The target is CutA, a divalent-cation tolerance protein from Bacillota. Its site brings together a lysine-rich helix, nearby strands and loops with exposed backbone. The binder is an antibody Fv, numbered sequentially along each chain.

Target sequence: MKYCMIEVAFGIKKEANKAVDELLNKRLVASCQILESNSIWNWKQKREQSKEYIVLMKTQFYLQNKIYNVIKNIHSYECFEFAVFELSSCNEDYLNWIESETNK

Starting antibody: VH: QVQLQQSAAELARPGASVKMSCKASGYTSTDYAIHWIKQRPGQGLEWIGYIFPDDDESEYNQKFRDKTTLTADKSSSTAYMQLSSLTSEDSAVYYCARSELIRHPFEYWGQGTLVTVSA VL: QAVVTQESALTTSPGETVTLTCRSSTGAVTDRRFANWVQEKPDHLFTGLIGGTSNRFPGVPARFSGSLIGDKAALTITGAQTEDEAIYFCALLYRKRLVFGGGTKLTVL

Structure prediction before any mutation:
């Protein structure tokens, strides 16, 4: 069984909060952390900067498509950051907890 | 039924500041954004920015970032917009508008606050 | 620096179907621009009509509908009425910032 962390960037805190609440209620994620960020990138040869909200999710790898669909319905960006990081190692008791919180 | 009541017209001199209000009533949720919009005579609408009154999350049109300050008082369901360093270009009617999400902003509109800047 | 463009004026007659359009300088208008349509009647009376491309707000007459047509957002009035004479604005969402179009003055003669 494979486990992952999923990272998503939101431009709007209320959308991040709504996504976290829905994902936890549907038992698609075991936990979420929301971090404020100062996101910086280049766009059309200008340096752009914006406050964003980074959600880090711990869950089972096979749930990523269901999680993506929930986030897509909430997220207002045309293209949004959704990155899946497979856990190469993690303490077993935490992995057991992830499984228990994401199973019916 | 949601209603937005805006504060009375303002007459001000160049260089002054004004602060106007938008009070929401008749709603069942606190999870709304209040948007602010400028309309000059003979010109269309310009979006100024929004604020969520429950946590002060806000965003500005860059054109207005140094001109405007958006604040809110959650306990009274009132949003505020302050205009600073007034010039004749700031003479306009300013509207507030509300919607449940920023994706459907402009469902309900206030009656507008006229700001007149004259020497 | 997106620019949103609307027809400056359109004329129709009672009972006719008329379509107003909303174009983005950045490319085709998708559902992610969340096009909003607002009606301004005389004496600065603003009423929201459509949000999120096609979602009619409660209380808005069914003759108003929103859609995407080609690369533009569109507001269609099916069976225009004389009280529909107004200025219509669209607004498009770019990430978390909104841009209004210049407005379309609709005349119903």
């Amino acid at each position: 069984m494979k486990y992952c962390m999923i990272e998503v960037a939101f431009g709007i805190k209320k959308e991040a909060n709504k996504a976290v609440d829905e994902l936890l209620n549907k038992r698609l994620v075991a936990s979420c952390q929301i971090l404020e960020s100062n996101s910086i990138w280049n766009w059309k040869q200008k340096r752009e900067q914006s406050k964003e909200y980074i959600v880090l999710m711990k869950t089972q790898f096979y749930l990523q498509n269901k999680i993506y669909n929930v986030i897509k319905n909430i997220h207002s960006y045309e293209c949004f950051e959704f990155a899946v990081f497979e856990l190469s190692s993690c303490n077993e008791d935490y992995l057991n907890w992830i499984e228990s919180e994401t199973n019916k | 039924q949601v209603q937005l009541q805006q504060s009375a017209a303002e007459l001000a001199r160049p260089g002054a500041s004004v602060k106007m209000s938008c009070k929401a009533s008749g709603y069942t949720s606190t999870d709304y954004a209040i948007h602010w919009i400028k309309q000059r005579p003979g010109q269309g609408l310009e979006w100024i920015g929004y604020i969520f009154p429950d946590d002060d999350e806000s965003e500005y049109n860059q054109k207005f970032r140094d001109k405007t300050t958006l604040t809110a008082d959650k306990s009274s369901s009132t949003a505020y917009m302050q205009l600073s360093s007034l010039t004749s270009e700031d003479s306009a009617v300013y509207y507030c508008a509300r919607s449940e999400l920023i994706r459907h902003p402009f469902e309900y509109w206030g009656q507008g606050t006229l700001v007149t800047v004259s020497a | 620096q997106a620019v949103v463009t609307q027809e400056s004026a359109l004329t129709t007659s009672p009972g006719e179907t008329v379509t107003l359009t909303c174009r983005s300088s950045t490319g085709a208008v998708t559902d992610r621009r969340f096009a909003n349509w607002v009606q301004e009647k005389p004496d600065h009376l603003f009423t929201g009509l459509i949000g999120g491309t096609s979602n009619r707000f409660p209380g808005v007459p069914a003759r108003f509908s929103g859609s995407l047509i080609g690369d533009k957002a569109a507001l269609t009035i099916t069976g225009a009425q004389t009280e529909d004479e107004a200025i219509y604005f669209c607004a498009l969402l770019y990430r978390k910032r909104l841009v209004f179009g210049g407005g379309t003055k609709l005349t119903v003669l």

Every structure and outcome here is a computational prediction, untested by experiment.

Trial 1 combines heavy-chain Phe52Leu and Glu57Tyr with light-chain Arg32Tyr and Leu93Phe. Phe52 rests on target Ile12 and Lys14, Glu57 binds the backbone of target Lys13 and Lys14, Arg32 binds that of target Lys72 and His75, and Leu93 grazes target Ser76. The variant ranks lower than the start and is dropped. It has no reliable pose, so its contacts cannot explain why.

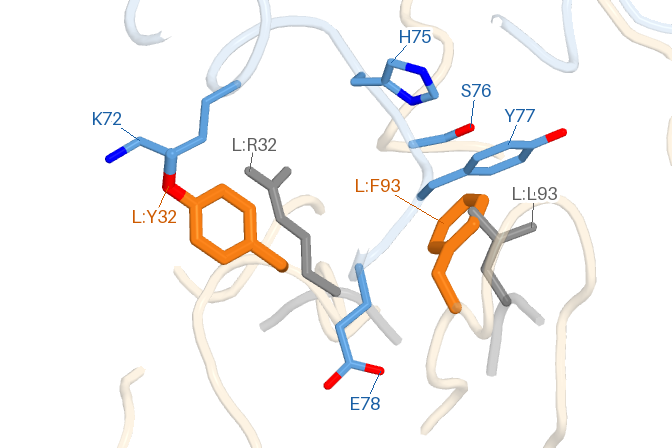
Light-chain Arg32Tyr and Leu93Phe near target Lys72 and His75 to Glu78, with old side chains gray, new ones orange and target residues blue. Throughout, dashed lines are the polar contacts of just the one model drawn; the text counts only contacts that most of the models share.

Trial 2 makes heavy-chain Asp31Ala and light-chain Arg33Lys, where the old residues form salt bridges with target Lys14 and Glu78, respectively. The predicted effect is positive, and this becomes the current lead. Lys33 keeps its bridge, while Ala31 makes no lasting contact. The bridge from position 31 seems dispensable, but the gain is unexplained.

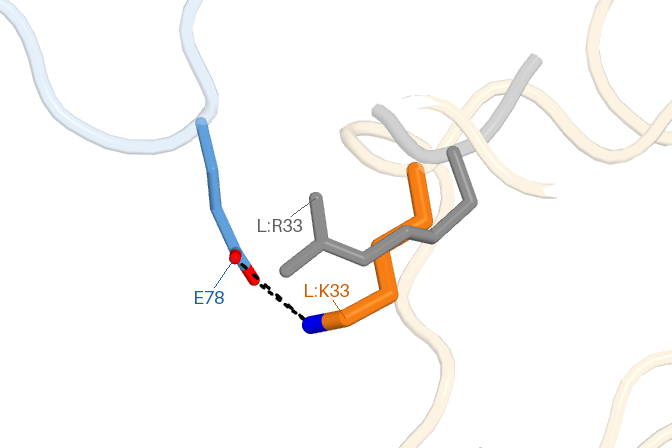
Light-chain Arg33Lys beside target Glu78.

Trial 3 tries heavy-chain Asp55Glu and Arg103Lys. Asp55 pairs with target Lys14; Arg103 hydrogen-bonds to the target's Asn73 backbone and lies against Ile74 and Ser76. The pair underperforms in silico and is set aside. Lys103 keeps those contacts and Glu55 reaches both target Lys13 and Lys14, so an added salt bridge is no guarantee of progress.

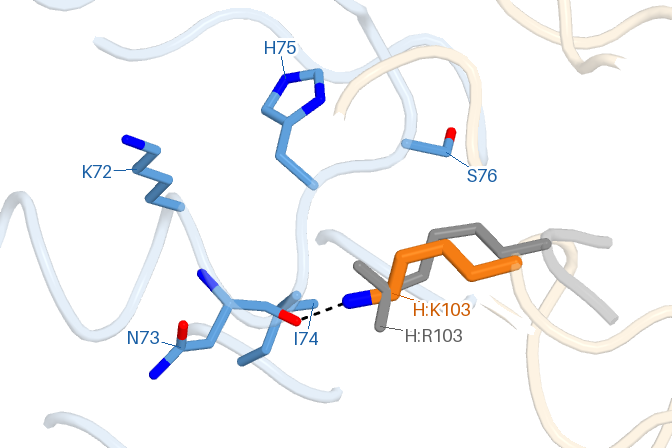
Heavy-chain Arg103Lys beside target Lys72 to Ser76.

Trial 4 pairs heavy-chain Arg103Pro with light-chain Arg32Val, Lys33Ile and Arg95Asp. Arg103 and Arg32 bind target backbone, Lys33 pairs with target Glu78, and Arg95 bridges to target Glu52 while lying against Trp41 and Tyr77. The modelled interface deteriorates sharply, and the current lead stays. No convincing pose emerges, plausibly because so many positive hydrogen-bond donors disappear together.

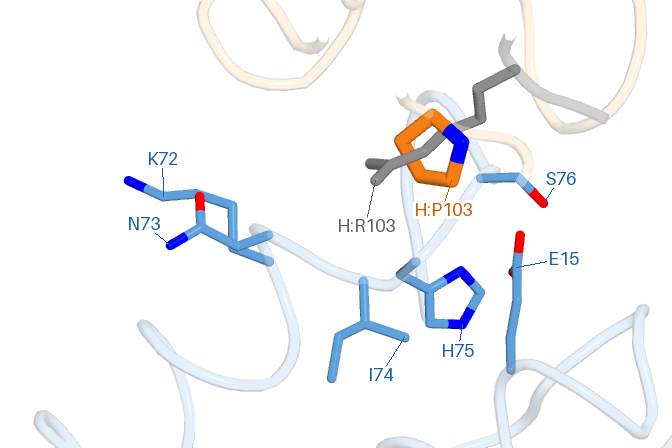
Heavy-chain Arg103Pro with target Glu15 and Lys72 to Ser76.

In trial 5, heavy-chain Phe52Glu joins light-chain Thr30Arg and Arg32Leu. Phe52 covers target Ile12, Thr30 hydrogen-bonds to target Glu78, and Arg32 holds the target backbone at Lys72, His75 and Tyr77. This ranks far lower and is discarded. The pose is uncertain, but leucine's side chain cannot donate hydrogen bonds, and glutamate would be an awkward neighbor for isoleucine.

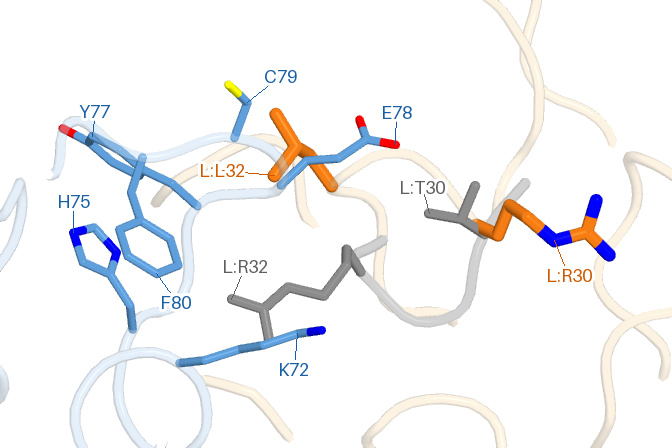
Light-chain Arg32Leu and Thr30Arg, overlaid on the earlier pose, near target Lys72, His75 and Tyr77 to Phe80.

Trial 6 makes light-chain Arg32Tyr and Arg95Asn, replacing the arginines that reach the target's loop backbone and its Glu52. The combination is predicted to be very harmful and goes no further. The antibody finds no dependable position, suggesting that neutral polar groups cannot replace at least one of these long, charged side chains.

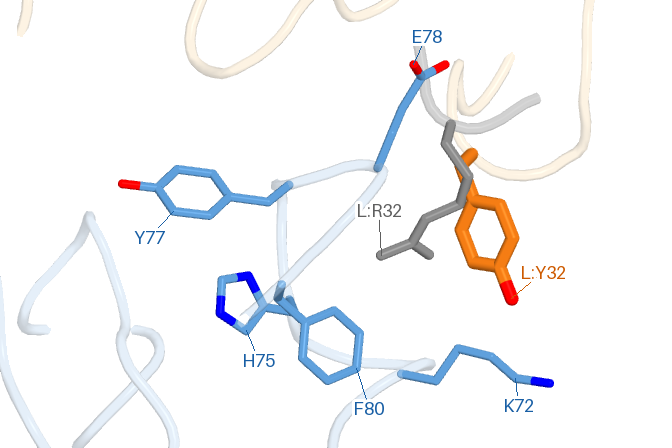
Light-chain Arg32Tyr near target Lys72, His75, Tyr77, Glu78 and Phe80.

Trial 7 carries a single mutation, heavy-chain Phe52Gln, at the ring resting on target Ile12 and Lys14. It ranks lower, leaving the current lead in place. This change alone makes the pose unreliable, probably because a flexible amide cannot cover a nonpolar patch as the ring does.

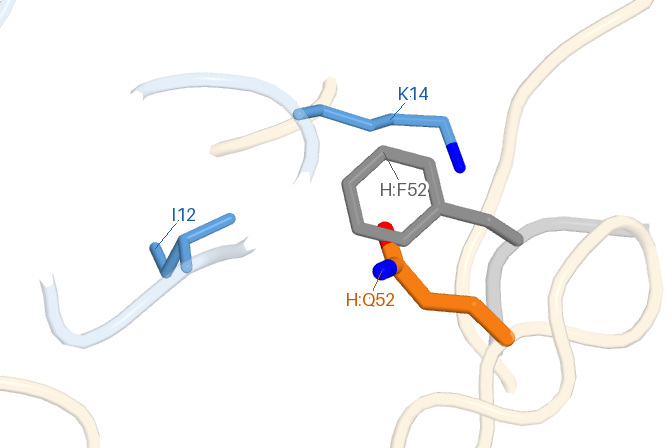
Heavy-chain Phe52Gln beside target Ile12 and Lys14.

Trial 8 combines heavy-chain Asp55Asn, at a salt bridge to target Lys14, with light-chain Thr30Asp and Arg32Lys, both at residues touching target Glu78. The predicted effect is strongly negative, and none is kept. With the pose in doubt, we can only speculate: Asp30 may repel that glutamate, and lysine may not span the backbone groups that arginine reaches.

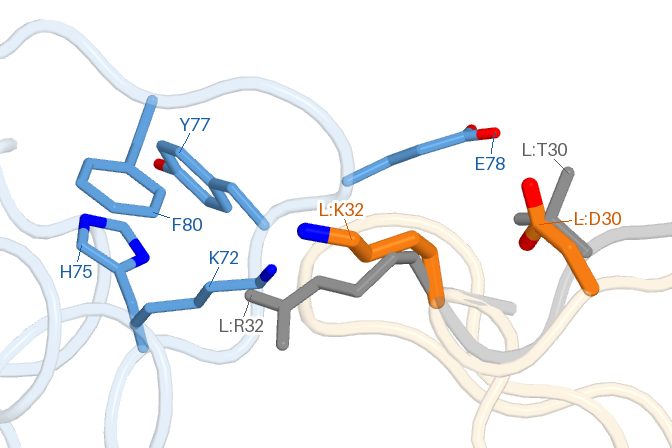
Light-chain Arg32Lys and Thr30Asp near target Lys72, His75, Tyr77, Glu78 and Phe80.

Trial 9 makes heavy-chain Asp55Pro, Leu101Trp and Glu107Asp. Asp55 pairs with target Lys14, Leu101 only brushes target Lys18, and Glu107 has no stable contact. The modelled interface improves, and all three enter the current lead. Trp101 now lies across target Lys14, Glu15 and Lys18, and the heavy-chain backbone at Ala31 and Glu100 hydrogen-bonds to that Lys14. The salt bridges from heavy-chain positions 54 and 55 disappear. A broad ring against the helix's long side chains may more than compensate, though no trial isolates it.

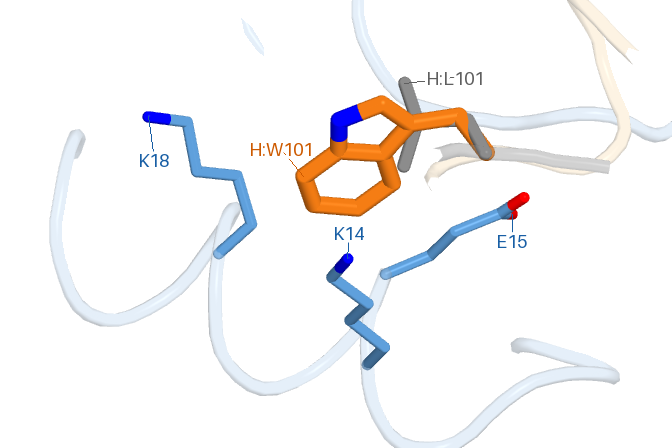
Heavy-chain Leu101Trp with target Lys14, Glu15 and Lys18.

Trial 10 tests heavy-chain His104Asp, at a residue with no persistent target contact. The mutation is predicted to be helpful and joins the current lead. Aspartate makes no steady contact either, so any explanation, perhaps loop shape or overall charge, is a guess.

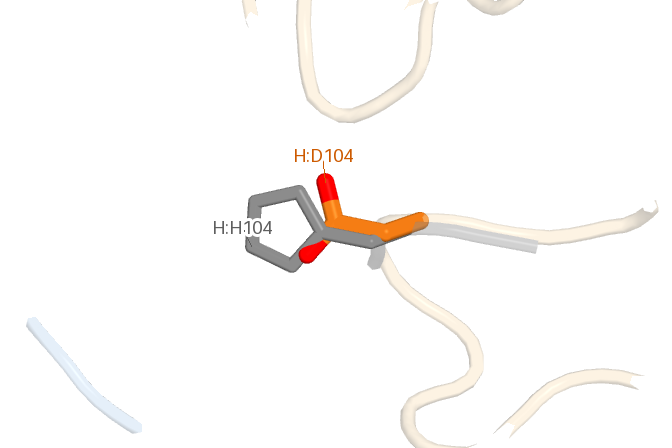
Heavy-chain His104Asp, with no target residue close enough to draw.

Trial 11 brings heavy-chain Phe52His together with light-chain Phe34Tyr, Leu93Phe and Arg95Lys. Phe52 sits on target Ile12 and Lys14, Phe34 and Leu93 on target Ser76, and Arg95 against target Trp41, Glu52 and Tyr77. The variant underperforms badly in silico and is dropped. Tyr34 gains a hydrogen bond to the target's Ser76 backbone, but His52 merely skims target Lys14, Phe93 loses contact, and Lys95 retains only target Tyr77. Those losses probably outweigh the new bonds here and elsewhere.

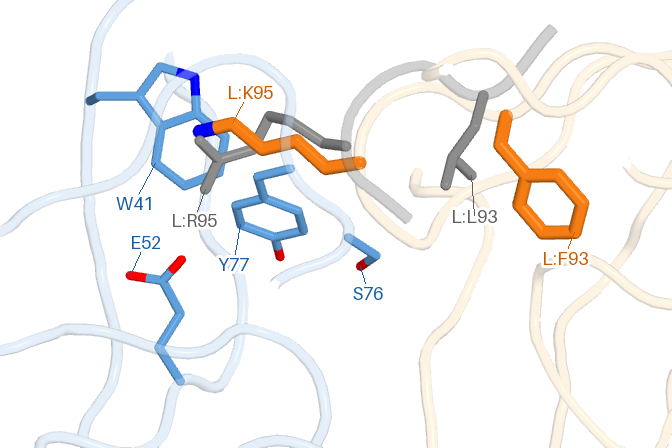
Light-chain Arg95Lys and Leu93Phe with target Trp41, Glu52, Ser76 and Tyr77.

Trial 12 makes heavy-chain Ala31Asp, Asp56Gly, Ser58Thr and Ile102Met. Ala31 binds target Lys14 through its own backbone, Ile102 touches target Ile12, and the other two make no steady contact. This outperforms the current lead in silico and replaces it. The restored Asp31 keeps the backbone bond and Met102 still covers target Ile12, while heavy-chain Arg103 loses some backbone bonds. The contacts do not account for the gain.

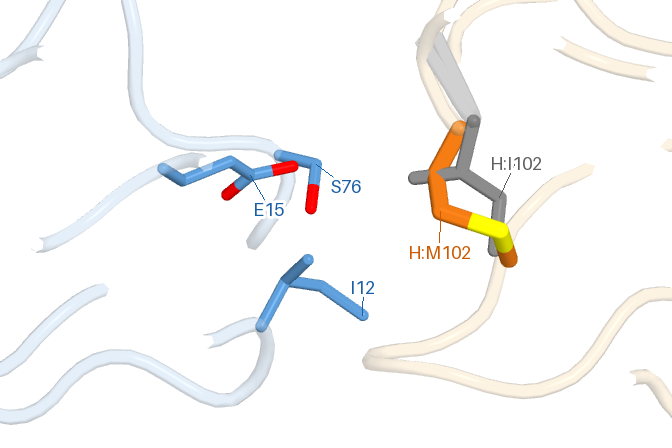
Heavy-chain Ile102Met with target Ile12, Glu15 and Ser76.

Trial 13 combines heavy-chain Asp31Gly, Glu57Ser and Arg103His with light-chain Arg97Gln. The heavy-chain residues hydrogen-bond to target Lys14, Lys13 and Asn73, respectively; Arg97 has no regular partner. The design ranks much lower and is not kept. Its pose is unresolved, although serine and histidine may be too short to reach the target backbone.

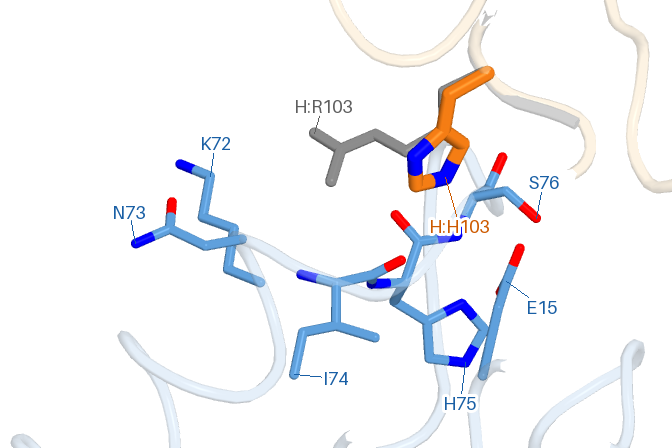
Heavy-chain Arg103His, overlaid on the earlier pose, with target Glu15 and Lys72 to Ser76.

Trial 14 tries heavy-chain Glu57Leu, Trp101Tyr and Arg103Lys. Glu57 binds the target's Lys13 backbone, Trp101 covers its helix, and Arg103 touches its Asn73, Ile74 and Ser76. The modelled interface deteriorates markedly, so the current lead stands. Leu57 trades the hydrogen bond for contact with target Ile12, Tyr101 loses target Glu15, and Lys103 loses target Ile74. Several small losses may add up.

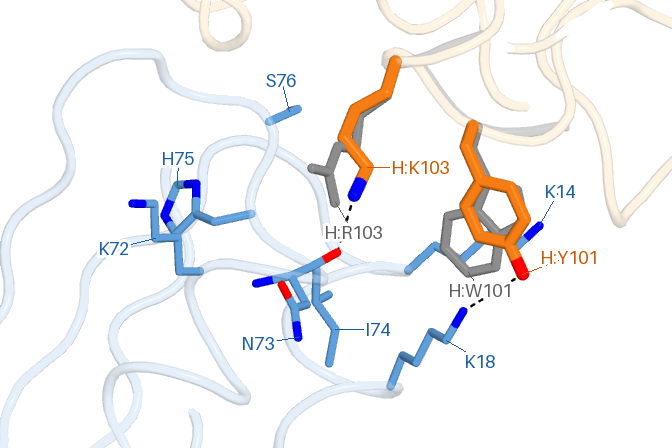
Heavy-chain Arg103Lys and Trp101Tyr with target Lys14, Lys18 and Lys72 to Ser76.

Trial 15 makes heavy-chain Asp31Trp and Arg103Gln with light-chain Phe34Thr and Lys96Glu. Asp31 binds target Lys14, Arg103 and Phe34 meet target Ser76, and Lys96 hydrogen-bonds to target Ser50 and the backbone of target Gly11 and Lys51. The predicted effect is strongly negative, and the variant is discarded. No trustworthy pose remains; one suspect is Glu96, which would put a negative charge among backbone oxygens.

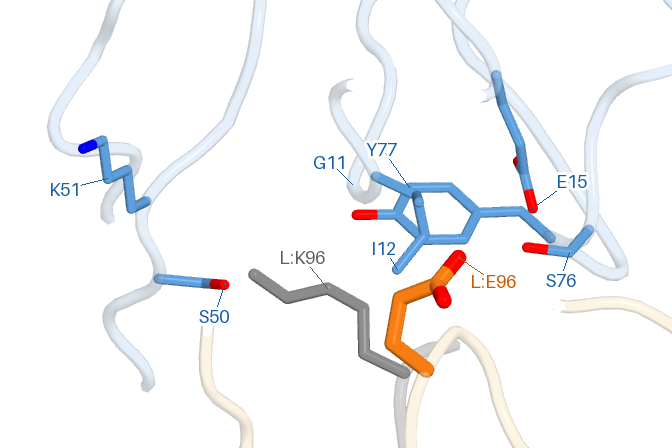
Light-chain Lys96Glu, overlaid on the earlier pose, with target Gly11, Ile12, Glu15, Ser50, Lys51, Ser76 and Tyr77.

The best design is therefore the one from trial 12, which ranks far higher than the start and has a confidently modelled interface. It carries heavy-chain Asp55Pro, Asp56Gly, Ser58Thr, Leu101Trp, Ile102Met, His104Asp and Glu107Asp, plus light-chain Arg33Lys.

Final antibody: VH: QVQLQQSAAELARPGASVKMSCKASGYTSTDYAIHWIKQRPGQGLEWIGYIFPDPGETEYNQKFRDKTTLTADKSSSTAYMQLSSLTSEDSAVYYCARSEWMRDPFDYWGQGTLVTVSA VL: QAVVTQESALTTSPGETVTLTCRSSTGAVTDRKFANWVQEKPDHLFTGLIGGTSNRFPGVPARFSGSLIGDKAALTITGAQTEDEAIYFCALLYRKRLVFGGGTKLTVL

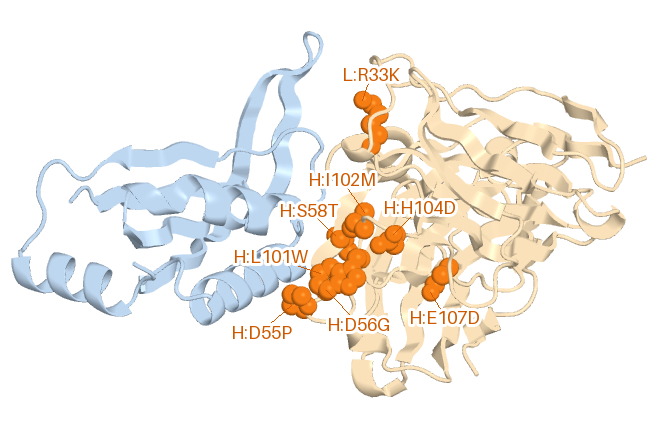
The final complex, with the target pale blue, the binder pale orange and side chains that differ from the start as orange spheres.

So what does this target want? Along its helix and Ile12, the predictions favor broad, nonpolar cover from heavy-chain Phe52, Trp101 and Met102, with heavy-chain Glu57 reaching the backbone. Salt bridges to target Lys14 appear optional, and heavy-chain Asp104 is favored for reasons unknown.

Elsewhere, they favor long, positive hydrogen-bond donors: heavy-chain Arg103 and light-chain Arg32 and Lys96 for the target backbone, light-chain Arg95 for target Glu52, and light-chain Lys33 for target Glu78. Light-chain Phe34 and Leu93 supply packing against target Ser76.

The predictions argue against a polar replacement for heavy-chain Phe52, and against shortening, neutralizing or reversing the charge of those donors. Even lysine looks doubtful in place of the three arginines, though the donors were only ever changed alongside other mutations.